# Editing a minibinder against a phospholipid/glycerol acyltransferase

The target is a phospholipid/glycerol acyltransferase from Pseudomonadota, or possibly one domain of it.

Target sequence: MGLLRTPARLALRLLGWRLLDLPARPDKAVVLGYPHTSNWDFPLCLLALAALELDAHWAGKDTLFRPPFGALMRGLGGIPVNRREPTGFVTRIAAAFSRQPRFNLVIAPEGTRSLREGWKSGFYRIAMEAEVPVILGTIDYGRRELGLMACIHLTGDEDADMARIAAHYSDRRGLHPELASPVRLL

Starting binder sequence: MSEDFRRNLKRPQRAMRIAIDLAAEVKAKLNSTSSPEEKEMYARQLRTIYKAQRILKFLIDMMHFMAAMQ

Every structure and binding change described here is a computational prediction, not an experimental observation.

## L56F

Could L56F give the binder a tighter predicted hold on the target? No, the modelled hold is far looser. L56, on the binder's second helix, rests against the target's A11 and L15, and with phenylalanine there the binder has no reliable placement. Both side chains are hydrophobic, so the likely problem is fitting a larger, rigid ring into the leucine's space. The starting sequence remains the working design.

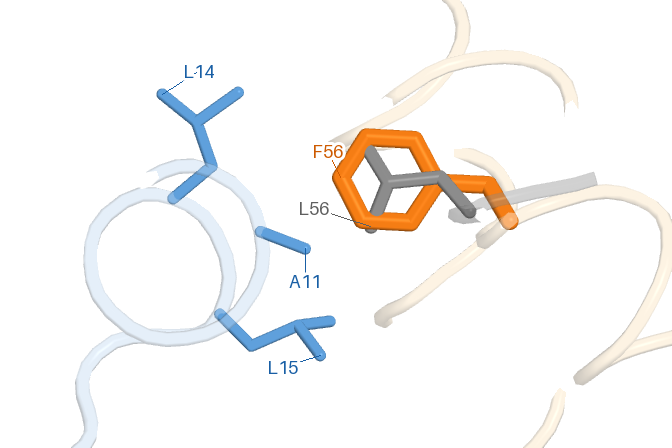
L56F is shown near the target's A11, L14 and L15, with the old side chain in gray, the new one in orange and target residues in blue. Only one of the repeated predictions is pictured each time, with dashes for its possible hydrogen bonds; the text follows the consensus of the predictions, so the two can differ.

## N8Q + L56Y

Does N8Q + L56Y give this binder better predicted affinity than the working design has? No, its computed affinity is much poorer. N8, on the binder's first helix, lies against the target's W40 and L175, while binder L56 meets the target's A11 and L15. The variant's position on the target is too uncertain to assign new contacts. Another ring at binder position 56 could account for the loss, but the effect of N8Q cannot be separated out. Neither edit is kept.

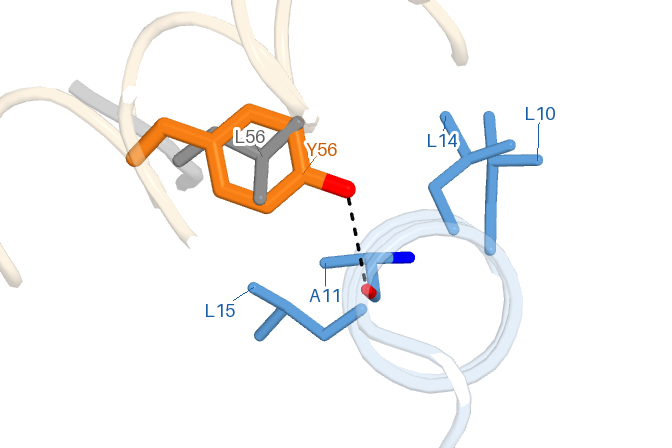
L56Y is shown with the target's L10, A11, L14 and L15.

## R11H

Is R11H positive, negative or null for predicted affinity? Null, most likely. R11, on the binder's first helix, presses against the target's R144, bringing like charges together. Histidine is mostly neutral and forms a hydrogen bond to that arginine, but elsewhere binder F58 loses contact with the target's L46. The local gain and the distant loss may offset each other. The edit is not carried forward.

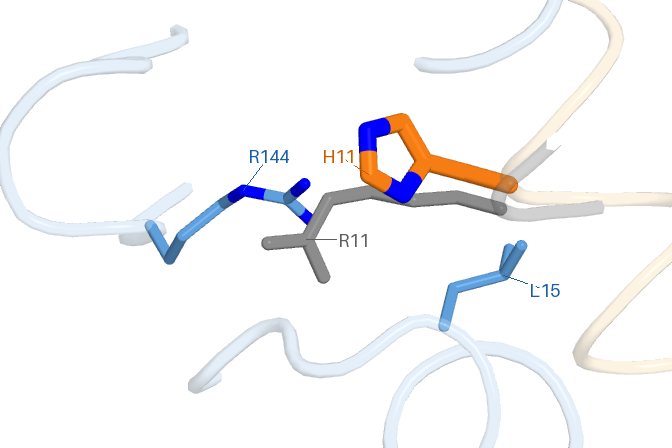
R11H is shown beside the target's L15 and R144.

## T48I

Could T48I tighten the binder's modelled hold? No, the predicted hold stays similar. T48, on the binder's second helix, sits against the target's T6 and P7, and isoleucine touches the same residues. Both side chains branch close to the backbone, and the more hydrophobic one finds no new partner, which may explain why little changes. The working design keeps threonine.

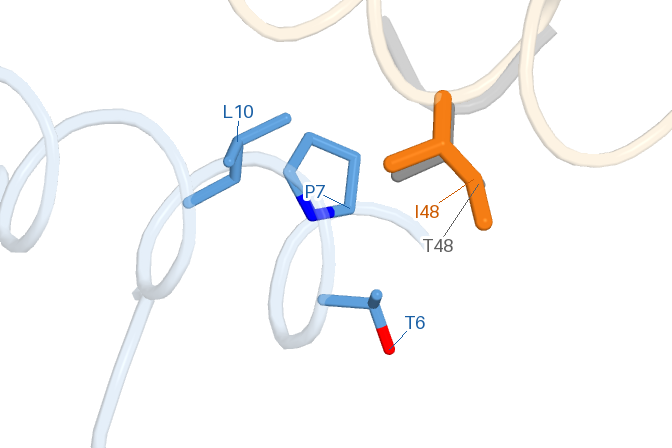
T48I is shown with the target's T6, P7 and L10.

## R11Q

Does R11Q give this binder better computed affinity than the working design has? Yes, better affinity is predicted. Glutamine replaces the binder's positive charge beside the target's R144 with a neutral amide that hydrogen-bonds to it. Histidine also made such a bond without a net gain, so the bond alone is not a full explanation. The difference may be that glutamine preserves the contact between binder F58 and the target's L46. R11Q joins the working design.

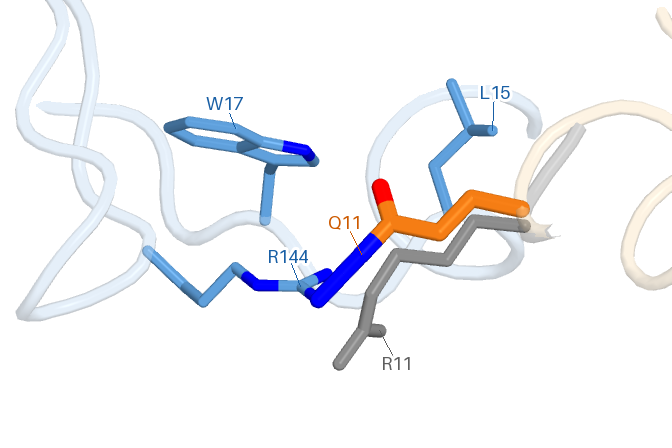
R11Q is shown among the target's L15, W17 and R144.

## Q11M + A52G

How does Q11M + A52G rate for predicted affinity: positive, negative or null? Strongly negative, most likely. Binder Q11 hydrogen-bonds to the target's R144, and A52, on the binder's second helix, fits against the target's P7 and L10. No dependable bound arrangement emerges for the variant. Methionine lacks the amide that makes the bond, while glycine removes a packing methyl group and tends to destabilize helices. Either edit could be responsible, and both are dropped.

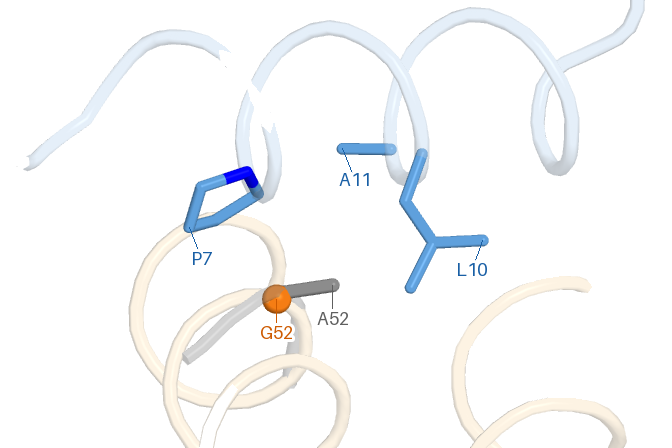
A52G is shown next to the target's P7, L10 and A11.

## A15D

Could A15D give the binder a firmer predicted grip? No, the modelled grip is far looser. A15, on the binder's first helix, tucks against the target's L14 and L15. With aspartate, the prediction no longer settles on a clear complex. A carboxylate pressed against leucines would give up water without gaining a polar partner, a plausible reason for the loss. Alanine stays.

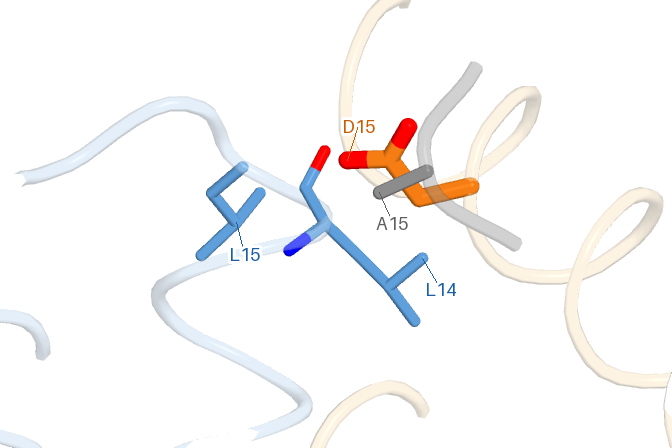
A15D is shown facing the target's L14 and L15.

## A52E + F65Y

Does A52E + F65Y improve on the working design's predicted affinity? No, computed affinity is much poorer. Both positions are on the binder's second helix, where A52 meets the target's P7 and L10, and F65 meets the target's F69 and M73. The variant cannot be placed with confidence. Glutamate brings bulk and charge to a nonpolar spot, which seems more disruptive than tyrosine's added hydroxyl, but the trial does not separate them. Neither is retained.

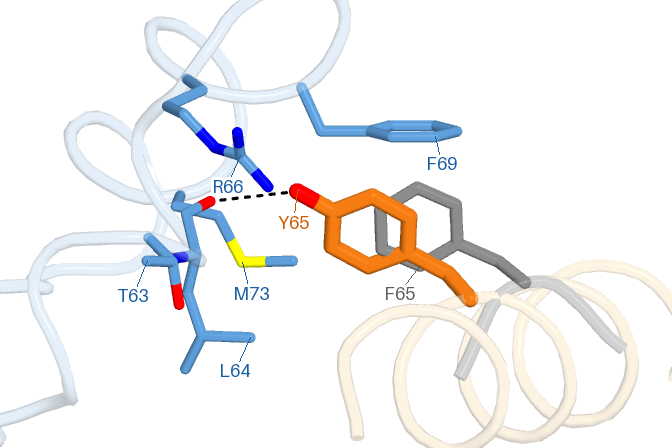
F65Y is shown near the target's L64, F69 and M73.

## L59K

Should L59K be rated positive, negative or null for modelled affinity? Strongly negative, most likely. L59, on the binder's second helix, reaches the target's L15 and P43, linking separate helices of the target. The lysine variant has no trustworthy bound position. It probably pays for placing a charge in this hydrophobic patch, as well as for losing leucine's branched shape. The working design keeps leucine.

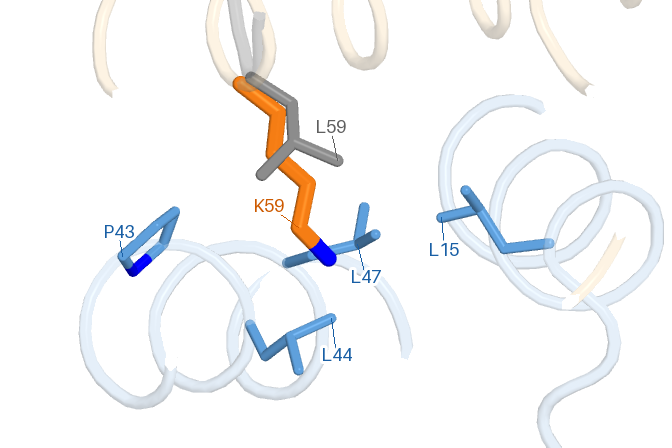
L59K is overlaid on the earlier design's pose, with the target's L15, P43, L44 and L47.

## A52D

Could A52D tighten the binder's computed hold on the target? No, a far looser hold is predicted. Binder A52 nestles against the target's P7 and L10, and aspartate leaves the docking uncertain. Because this edit comes alone, the loss can be assigned to binder position 52. The site appears to suit a small nonpolar side chain, which also fits the earlier trials that included glycine or glutamate there. The edit is discarded.

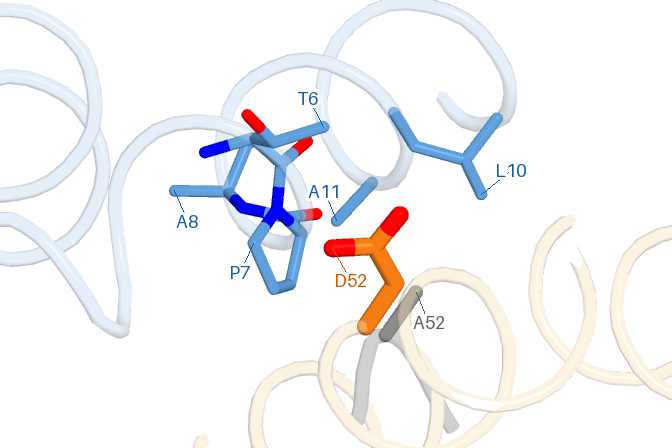
A52D is overlaid on the earlier design's pose, near the target's P7, L10 and A11.

## A67E

Does A67E give this binder better modelled affinity than the working design has? Yes, predicted affinity is better. A67, near the end of the binder's second helix, only grazes the target's W40, and glutamate makes no lasting contact with the target. The contacts do not explain the gain. An exposed glutamate might help the helix or offset the binder's net positive charge, but that is conjecture. A67E joins R11Q in the working design.

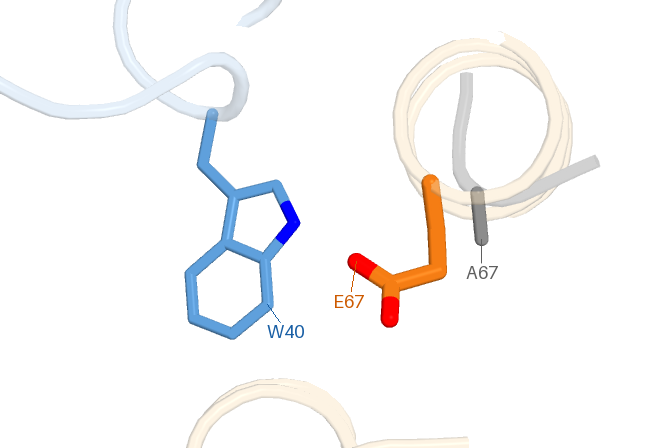
A67E is shown with the target's W40.

## P12Y

Is P12Y positive, negative or null for computed affinity? Positive, most likely. P12, in the binder's first helix, touches the target's L15, as does the tyrosine that replaces it. Elsewhere, binder D4 gains contact with the target's W40 and L175, binder F58 trades the target's L46 for L72, and binder F65 leaves the target's M73.

Proline cannot donate a backbone hydrogen bond and often bends a helix. Replacing it may let the binder seat differently, while the ring offers more surface for packing. P12Y is carried forward.

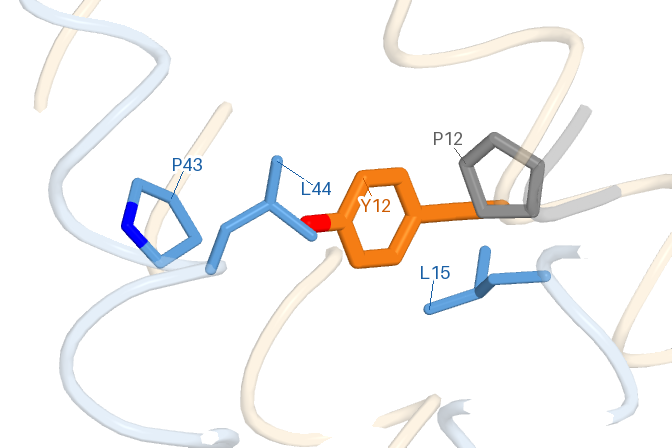
P12Y is shown beside the target's L15, P43 and L44.

## M62R

Could M62R give the binder a tighter predicted hold? No, the computed hold is much looser. M62, on the binder's second helix, lies against the target's F42, P43 and L46. With arginine, no convincing complex is predicted. Both side chains are long and flexible, but arginine ends in a charged group that these nonpolar neighbors probably cannot accommodate. Methionine remains.

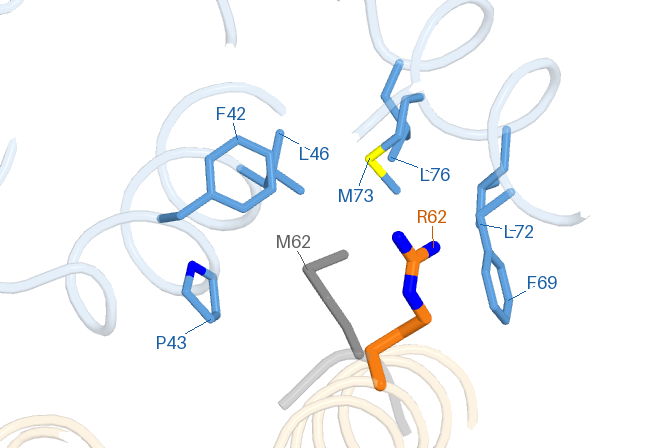
M62R is overlaid on the earlier design's pose, among target residues including F42, P43 and L46.

## F5Y + I55V

Does F5Y + I55V raise predicted affinity above that of the working design? No, modelled affinity is about equal. On the binder's first helix, Y5 leans on the target's W40 just as F5 does. On its second helix, I55 packs against the target's P7 and A8, whereas the shorter V55 only brushes the target's L4, P7, A11 and L47. Binder F58 also loses the target's L72. The pair seems tolerated, though opposing effects could be hidden, and neither edit is adopted.

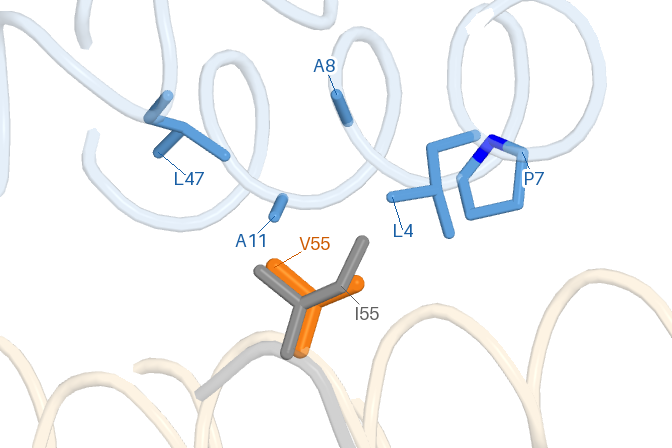
I55V is shown with the target's L4, P7, A8, A11 and L47.

## Q11N + A15I

Does Q11N + A15I rate as positive, negative or null for predicted affinity? Strongly negative, most likely. In the working design, binder Q11 now only skims the target's L15 and R144, while binder A15 still sits against the target's L14 and L15. The variant's binding position is unresolved. Isoleucine may be too bulky for the alanine's space, but the shorter amide at binder position 11 could also contribute. Both edits are set aside.

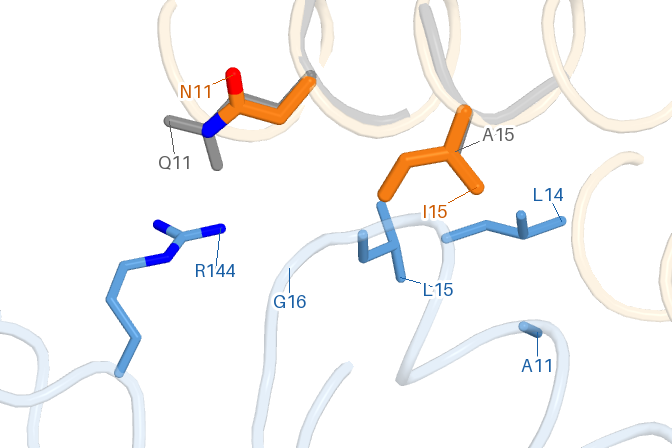
A15I and Q11N are overlaid on the earlier design's pose, near the target's L14, L15 and R144.

## L22F

Could L22F strengthen the binder's modelled hold? No, the predicted hold is much the same. L22, on the binder's first helix, has no persistent contact with the target, and phenylalanine just reaches the target's L10. So light a touch probably buries too little surface to matter. The working design keeps leucine.

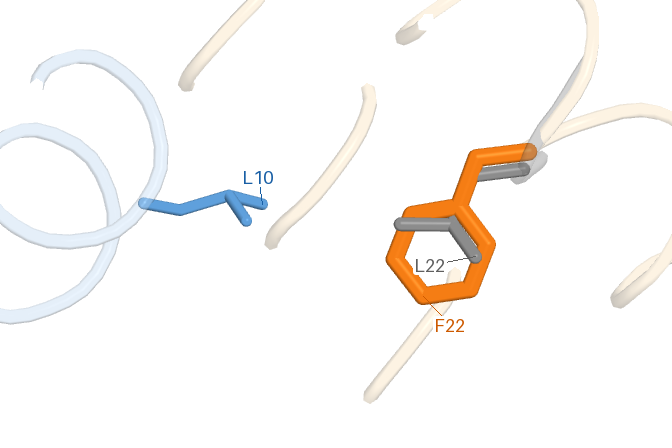
L22F is shown with the target's L10.

## H64K + F65A

Does H64K + F65A give this binder better predicted affinity than the working design has? Yes, computed affinity is better. Both edits lie late in the binder's second helix. Neither H64 nor K64 steadily touches the target, and binder A65 keeps the contact that F65 makes with the target's F69.

Elsewhere, binder L9 gains the target's W40, and binder Y12 gains the target's W40 and P43. Binder D4 stops packing against the target's W40 and L175, and binder I55 leaves the target's A8. Removing the ring may let the binder reseat, and both new residues favor helices, but neither edit can be credited alone. Both are kept.

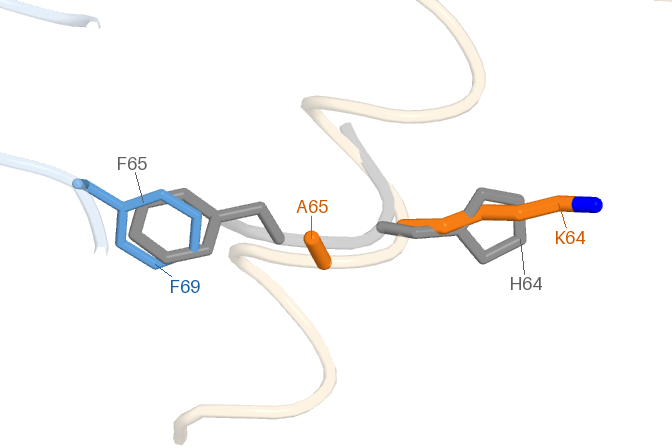
F65A and H64K are shown with the target's F69.

## What the predictions favor

The best design overall carries R11Q + P12Y + H64K + F65A + A67E. It is predicted to bind far better than the starting design, with a confidently modelled interface.

Final binder sequence: MSEDFRRNLKQYQRAMRIAIDLAAEVKAKLNSTSSPEEKEMYARQLRTIYKAQRILKFLIDMMKAMEAMQ

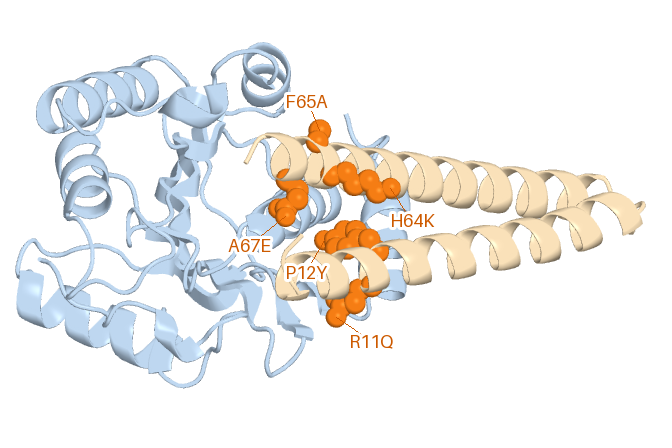
The final complex is shown with the target in pale blue, the binder in pale orange and the side chains that differ from the start as orange spheres.

The predictions favor a closely fitted, mostly hydrophobic face. On the binder's first helix, F5, N8, L9 and Y12 gather around the target's W40, with Y12 also reaching the target's L15 and P43. Tyrosine is preferred to proline at binder position 12. At the polar edge, binder D4 hydrogen-bonds to the target's H176, and glutamine is preferred to arginine near the target's R144, although its hydrogen bond does not persist.

Small nonpolar side chains appear to suit binder position 15, against the target's L14 and L15, and binder position 52, against the target's P7 and L10. Medium-sized hydrophobic ones suit the center of the second helix: binder L56 meets the target's A11 and L15, binder L59 the target's P43 and L47, and binder M62 the target's F42 and L46. Binder F58 and M63 extend this face, and alanine suffices at binder position 65 beside the target's F69.

The predictions argue against an acidic side chain at binder position 15 or 52, a basic one at 59 or 62, and an aromatic ring at 56. Extra hydrophobic bulk at binder position 22 or 48 brings no clear predicted gain. Charged residues fit better at binder positions 64 and 67, which make no steady contact with the target.